Side-chain swaps in a minibinder against an MftR C-terminal domain-containing protein

Target, from a Gemmatimonadota bacterium: MKSLKPIGKSIKEHLPEILDDWQASATECEPWHSLPREARLDNLPDVVSTLVDEALSARPSRTLRLAEVRTAAEHGEHRLQMGVQEDALFTEYGLLRIAITRFVRDHFPPPDAQRAVVRLSTSTTIALAASLWGYHRKELEGRGEWPKAVEQLADTWLARDPRN

Starting minibinder, 86 residues: SKLEKIKKKIDEFDEKNDPDDDSFFVVALLALFKAVISLFDSSSSSSSSSSLTDSLLKKLLQWFKDFPPPFGDEFKKFIKKIREIL

Predicted complex (target, then binder):
């Protein structure tokens, strides 16, 4: 199977352009229209970077999944702290997936682009889940579940990953 | 209950299917549904936790409708079954 790492490298090299695409879409809506740029972006550069490393590695990696899950959970926690409604997480990750996958399709031939898009879309769904958990972190901590929840999400389907 | 039926459908799909590149998204989706259900265990905080879980599952289904992934018929069939339960 052909390596997808060159696609991951390209995404990281063009991350500002991808996030500008995301911002153009997101700022048509509240709450992002009203947020200053730094707050709007939060740690999304790191969310995308860790997401790409996980999705496009040759083999599944618990270390890469933990990095992605922790980074995305931090993002979700920040959105709660900003007073952003939970519904907005669904919108922002949908728009983020569109921006990332548009870049890939525009820059790479269809067979490679399609394989990367499938993996990136899967990893974006993981990042959304992690952000939802981070958004509800106080409830999970109150139940004694927080570090376990992060590890459980990172461990989910590792043995069943088709890259094995 | 609705959540138990959804959990059962997830387990059934998980047992039947071997993941490949085309079906890997379905595996991750199943994990997301399981994670949402298990995160908000209703055994200790009944109506509040159950309502939150139900709301999150409906939002997730709406998310797939608003931002459909470019995947095949197995994903669409699974989502349809979940929608019928909710």
């Amino acid at each position: 199977m052909k390596s997808l790492k060159p696609i991951g490298k390209s995404i990281k090299e063009h991350l500002p352009e991808i996030l500008d695409d995301w911002q153009a879409s997101a700022t048509e809506c509240e709450p992002w229209h009203s947020l200053p740029r730094e707050a709007r972006l939060d740690n999304l550069p790191d969310v995308v970077s860790t997401l790409v490393d996980e999705a496009l590695s040759a083999r599944p990696s618990r270390t890469l999944r933990l990095a992605e899950v922790r980074t995305a959970a931090e993002h979700g926690e920040h959105r709660l702290q900003m007073g952003v409604q939970e519904d907005a997480l669904f919108t922002e990750y949908g728009l983020l997936r569109i921006a990332i996958t548009r870049f890939v399709r525009d820059h790479f031939p269809p067979p490679d682009a399609q394989r990367a898009v499938v993996r990136l879309s899967t990893s974006t769904t993981i990042a959304l889940a992690a952000s939802l958990w981070g958004y509800h972190r106080k409830e999970l901590e109150g139940r004694g579940e927080w570090p376990k929840a992060v590890e459980q999400l990172a461990d989910t389907w590792l043995a069943r990953d088709p890259r094995n | 209950s609705k959540l138990e039926k959804i959990k059962k459908k997830i387990d059934e799909f998980d047992e039947k299917n071997d993941p490949d590149d085309d079906s890997f998204f379905v595996v991750a989706l199943l994990a997301l549904f399981k994670a949402v259900i298990s995160l908000f265990d209703s055994s200790s905080s009944s109506s509040s936790s159950s309502s939150l879980t139900d709301s999150l599952l409906k939002k997730l289904l709406q998310w797939f409708k608003d931002f459909p992934p470019p995947f095949g018929d197995e994903f669409k069939k699974f989502i349809k079954k979940i929608r019928e339960i909710l």

The site is largely helical. Target Phe90, Gly94, Thr125 and Leu128 form a mostly nonpolar patch beside Arg97, while Trp133 and Trp157 offer further packing surface and Glu86, Asp87, Arg143 and Arg160 add charge. The binder meets it mainly through helices 2 and 3 and nearby loops.

All structures and outcomes described here are computed predictions, unverified by measurement. Each variant applies several swaps to the baseline, the best binder so far.

Compared with the starting baseline, the binder carrying Asn17→Phe, Asp20→Asn, Leu52→Phe and Phe67→Met shows about the same predicted affinity. Loop residue Phe67 lies against target Thr91, Gly94, Leu95 and Ile98, whereas methionine rests on target Arg97. Positions 17 and 52 loosen their hold on target Arg160 and His136, respectively. The binder shifts, and new helix 2 contacts may offset these losses. The swaps are not kept.

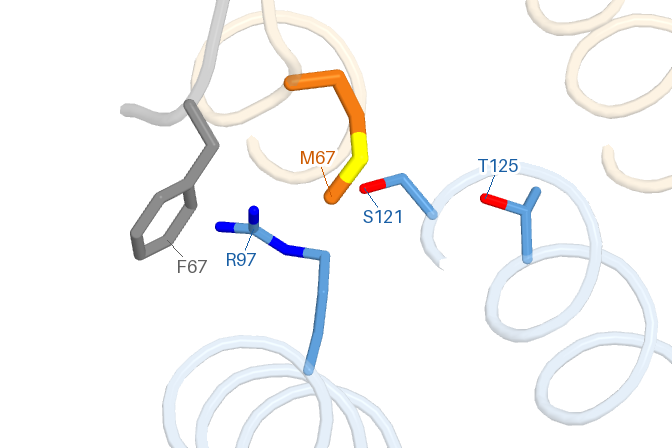
Phe67→Met near target Arg97, Ser121 and Thr125, with the old binder laid onto the new pose (old side chain gray, new orange, target residues blue). Dashes in these pictures mark polar contacts in a single prediction; the discussion ignores those that don't recur across predictions.

Modeled next are Asp20→Leu, Trp63→Glu and Phe71→Tyr, which appear to impair binding severely. In the baseline, Trp63 of helix 3 covers target Phe90, Gly94, Thr125 and Leu128 and hydrogen-bonds to the Phe90 backbone. Burying a carboxylate there is probably costly, although the variant has no reliable bound structure to examine.

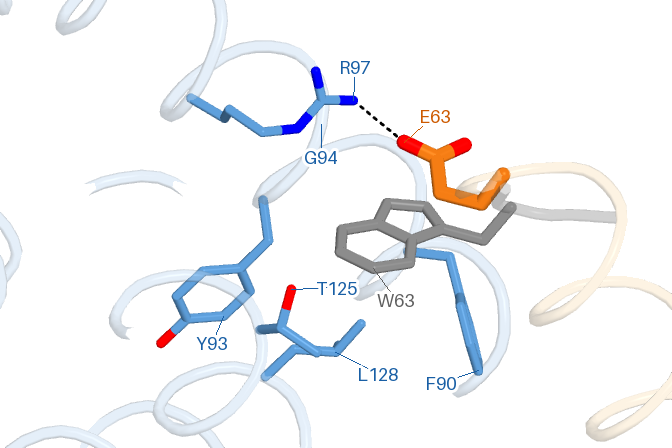
Trp63→Glu with target Phe90, Gly94, Thr125 and Leu128.

One would expect the variant with Phe25→Ile, Leu32→Tyr, Leu39→Ile and Pro68→Ala to bind far more weakly than the baseline. Its placement on the target is uncertain. Leu32, in helix 2, normally fits against target Thr125 and Ala129, where a bulkier, more polar tyrosine may lack room. The other swaps could also contribute.

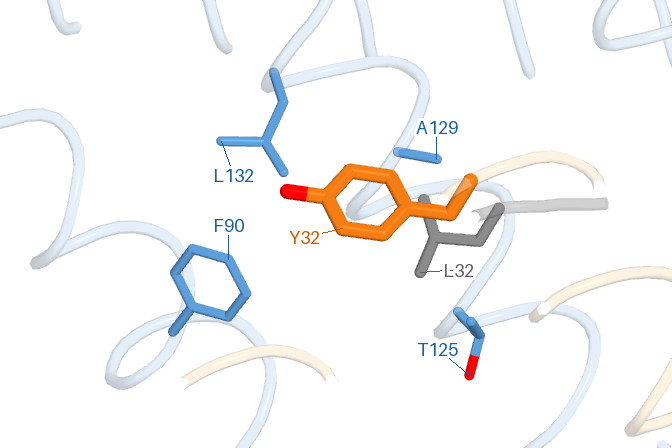
Leu32→Tyr with target Phe90, Thr125, Ala129 and Leu132.

For Leu39→Lys, Leu56→Asn and Trp63→Val, the prediction is much worse binding. No convincing complex emerges. In the baseline, Leu39 lies against target Trp133 and Leu140, and the binder's Leu56 and Trp63 both touch target Phe90. Charged, polar or shorter replacements plausibly weaken both hydrophobic patches.

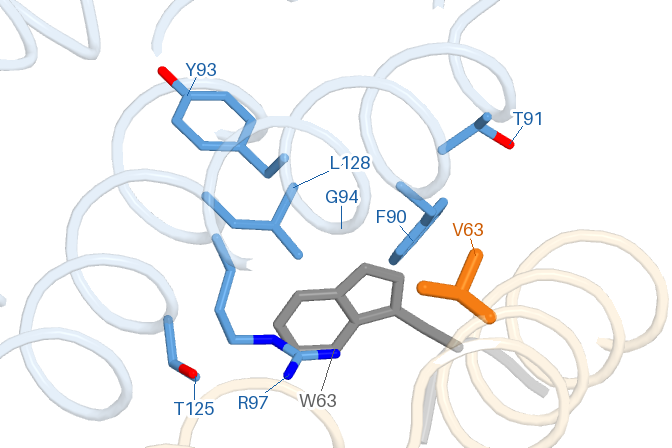
Trp63→Val with target Phe90, Gly94, Thr125 and Leu128.

Given Asp21→Glu, Phe24→Tyr and Leu52→Tyr, computed binding stays roughly level. Tyr24 in helix 2 adds hydrogen bonds to target Arg65 and Asp161, and Tyr52 in helix 3 adds them to target Glu86 and His136. However, position 21 loses its salt bridge to target Arg119, and position 24 its packing against target Trp157. Gains and losses may cancel, and the starting design remains the baseline.

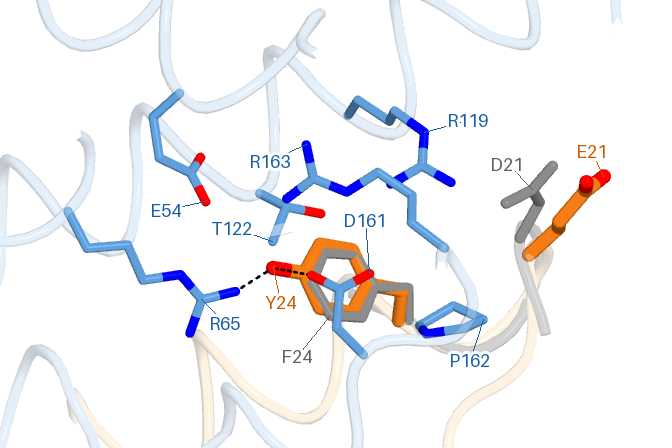
Phe24→Tyr and Asp21→Glu with target Arg65, Arg119, Asp161 and Pro162.

Relative to the baseline, the binder carrying Phe25→Tyr, Ala35→Pro, Phe40→Met and Trp63→Leu shows a large loss of predicted affinity. It cannot be placed with confidence. Proline may distort helix 2 where Ala35 meets target Trp133, and leucine at 63 lacks tryptophan's broad ring and hydrogen-bond donor.

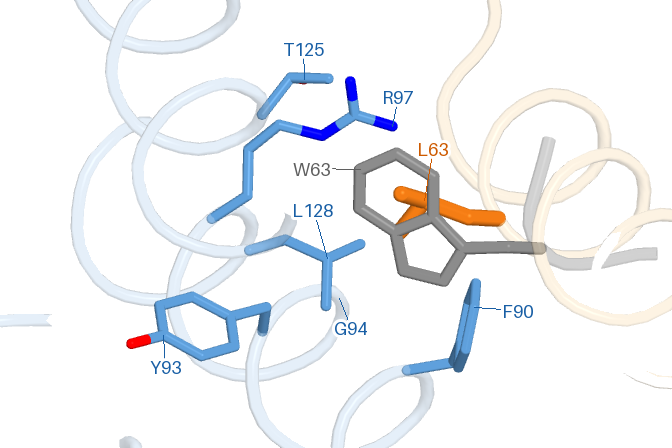
Trp63→Leu with target Phe90, Tyr93, Thr125 and Leu128.

When Asp20→Asn, Phe24→Gln, Trp63→Tyr and Phe67→Ser are modeled together, they appear to enhance binding. Tyr63 packs against target Tyr93, Gly94, Thr125 and Leu128. It hydrogen-bonds to both the side chain and backbone of Thr125, while its own backbone bonds to target Arg97. A ring tipped with a hydroxyl seems well suited to this nonpolar patch with a polar foothold.

The binder also shifts, bringing its Leu32 and Val36 onto target Phe90. Gln24 gives up target Trp157 and Asp161, and Ser67 sheds the phenylalanine's packing but keeps the backbone bond to target Arg97. No swap can be credited alone, and all four pass into the new baseline.

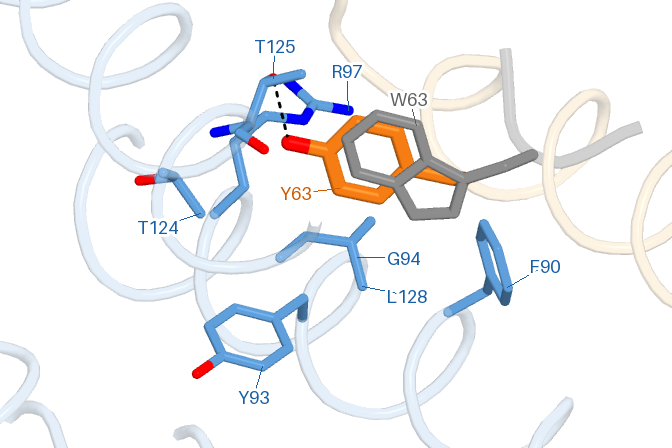
Trp63→Tyr with target Tyr93, Gly94, Arg97, Thr125 and Leu128.

The variant with Leu32→Phe, Leu56→Ala and Tyr63→Leu would be expected to bind far more weakly than this baseline. Its bound arrangement is unresolved. Leucine cannot reproduce the tyrosine's side-chain hydrogen bonds, alanine offers target Phe90 less surface, and phenylalanine may crowd the space between target Phe90, Thr125, Leu128 and Ala129.

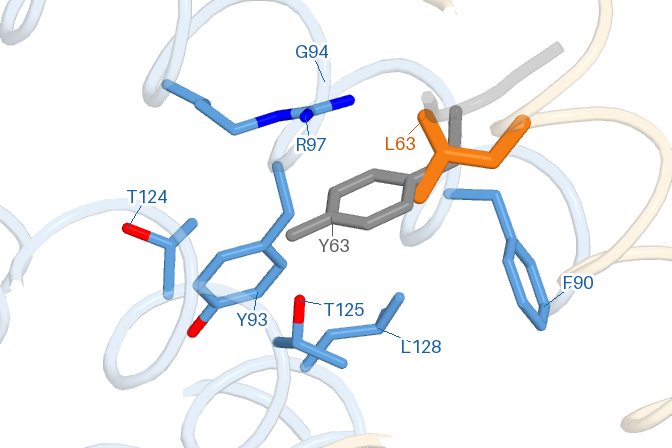
Tyr63→Leu with target Tyr93, Arg97, Thr125 and Leu128.

The forecast for Ser38→Asp, Leu56→Gly, Leu60→Asn and Pro68→Asp is much poorer binding. Both leucines sit in helix 3 and press on target Phe90 in the baseline. Replacing them presumably uncovers that ring, and glycine may loosen the helix, but there is no dependable structure to confirm either idea.

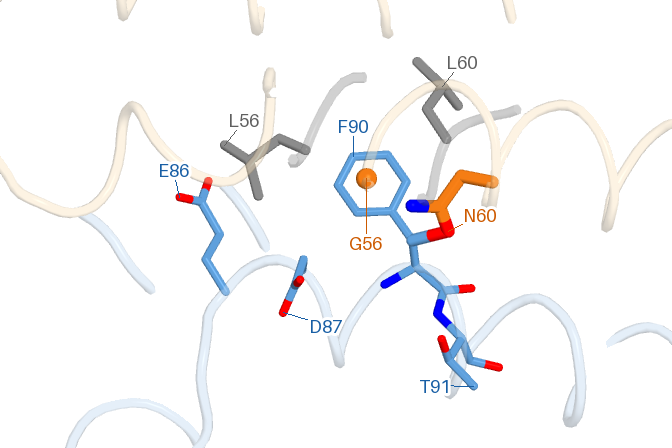
Leu56→Gly and Leu60→Asn with target Glu86, Asp87, Phe90 and Thr91.

With Val27→Gly, Phe40→Tyr and Pro69→Asn, predicted binding drops. Glycine in helix 2 only grazes target Trp157 and Arg160, which valine had packed against, and loop residue Asn69 loses the proline's contact with target Val118 and Ser121. The binder's Tyr63 also loses its bond to the target Thr125 backbone. A new hydrogen bond from Tyr40 to target Glu86 apparently does not compensate.

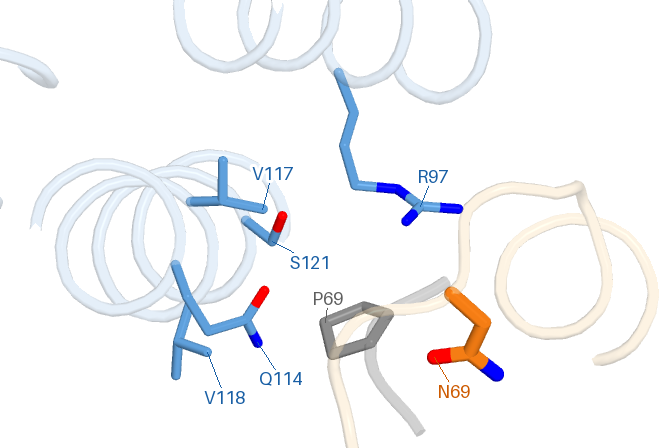
Pro69→Asn with target Val117, Val118 and Ser121.

Against the baseline, the binder carrying Ala28→Phe, Ala35→Tyr, Leu39→Trp and Tyr63→Trp shows a steep fall in computed affinity. Trp63 still hydrogen-bonds to target Thr125 but lacks the bonds to that residue's backbone and to target Arg97. Trp39 leaves target Leu132 and Trp133 for Glu139 and Leu140. Contacts remain extensive and do not fully explain the fall; three enlarged side chains may keep helix 2 from seating closely.

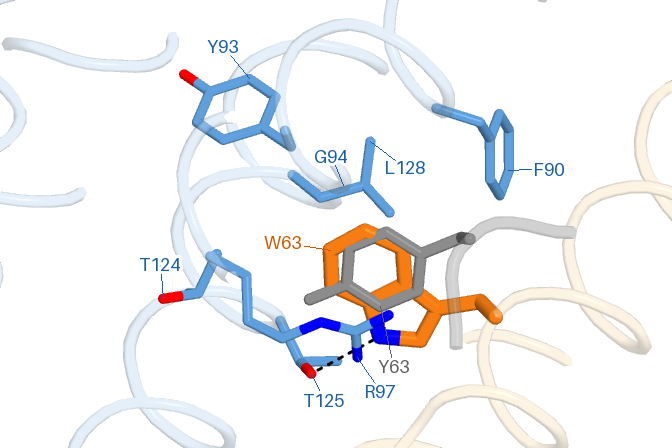
Tyr63→Trp with target Tyr93, Arg97, Thr124, Thr125 and Leu128.

Modeling Pro19→Phe, Gln24→Lys and Tyr63→Glu suggests greatly impaired binding. No trustworthy placement is found. Glutamate again puts charge where a ring had packed, a plausible cause, though lysine could also disturb the contacts of position 24 with target Thr122 and Pro162.

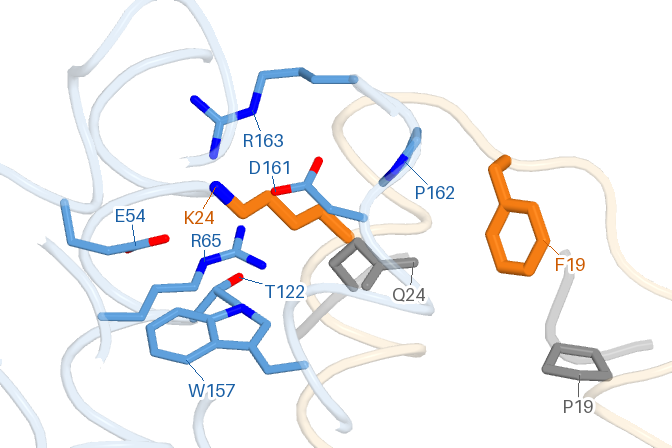
Gln24→Lys and Pro19→Phe with target Arg65, Thr122, Asp161 and Pro162.

One would expect Leu39→Val, Leu56→Lys and Tyr63→Leu to make binding far weaker. The complex is again poorly defined. Valine may fall short of target Leu132, Trp133 and His136, and position 63 loses its ring and hydroxyl. Any attraction between Lys56 and target Glu86 or Asp87 seems insufficient to make up for this.

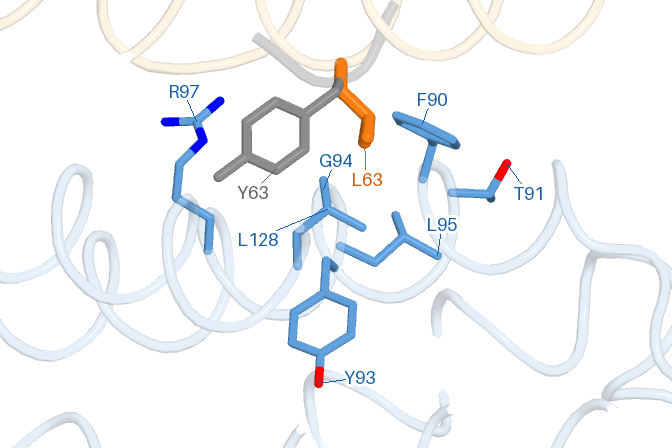
Tyr63→Leu with target Phe90, Tyr93, Gly94 and Leu128, the variant laid onto the earlier design's pose.

For Asn17→Tyr, Ser42→Lys and Ile85→Leu, the prediction is much better binding. Loop residue Tyr17 lies against target Arg160, where asparagine had no lasting contact; aromatic rings pair well with arginine's flat, charged group. Ser42 of helix 2 only brushed target Arg143, whereas Lys42 makes a backbone hydrogen bond to it and a salt bridge to target Glu145. Position 85, in helix 4, has no persistent contact before or after. The first two swaps are thus the likelier contributors, and all three enter the baseline.

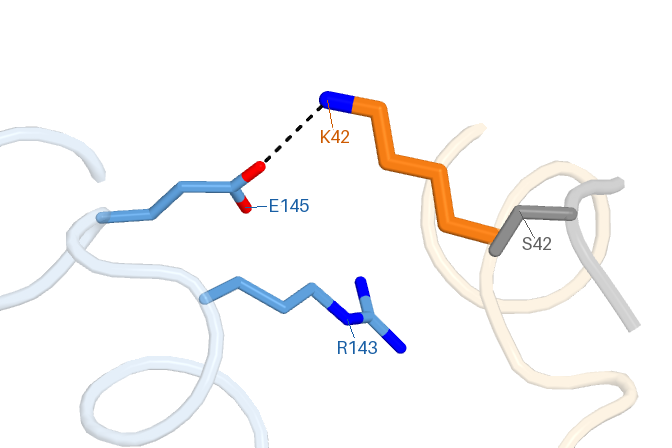
Ser42→Lys with target Arg143 and Glu145.

Given Pro19→Val, Leu39→Ile and Gln62→Asp, modeled binding declines. Ile39 touches the same target residues as leucine, and positions 19 and 62 make little or no contact, so the swapped sites offer no clear explanation. Elsewhere, binder Phe25 loses its packing against target Arg97, as does binder Pro69 against target Ser121. The swaps are not kept.

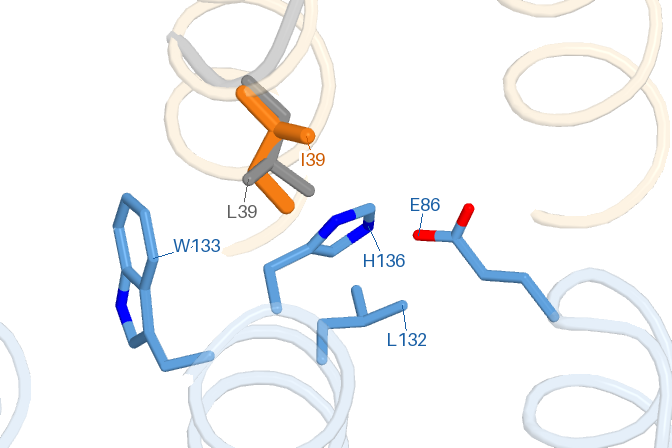
Leu39→Ile with target Leu132, Trp133 and His136.

The best design overall carries Asn17→Tyr, Asp20→Asn, Phe24→Gln, Ser42→Lys, Trp63→Tyr, Phe67→Ser and Ile85→Leu. Its interface is modeled with confidence, and it is predicted to bind far better than the start.

Final sequence: SKLEKIKKKIDEFDEKYDPNDDSQFVVALLALFKAVISLFDKSSSSSSSSSLTDSLLKKLLQYFKDSPPPFGDEFKKFIKKIRELL

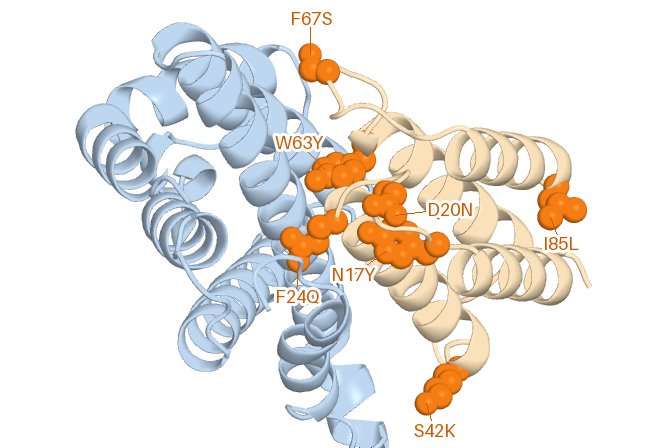
The final complex, with the target pale blue, the binder pale orange and side chains that differ from the start as orange spheres.

The predictions favor an aromatic residue at binder position 63, with tyrosine in the best designs both packing and hydrogen-bonding at target Thr125. Around it they favor aliphatic side chains: binder Leu32, Val36, Leu56 and Leu60 on target Phe90, and binder Leu39 on target Leu132, Trp133 and His136. The best designs also keep small alanines at 28 and 35, along with Val27 and Pro69. At the edges, the favored binder offers Asp14 and Tyr17 to target Arg160, and Lys42 to target Arg143 and Glu145.

The predictions disfavor combinations that put a charged or aliphatic residue at 63, strip the leucines from helix 3, or introduce proline or large rings at the closely packed positions 28, 32 and 35. Extra hydrogen bonds bring no evident gain when other contacts are lost alongside them. Because every variant combines several swaps, these preferences for individual positions remain inferences.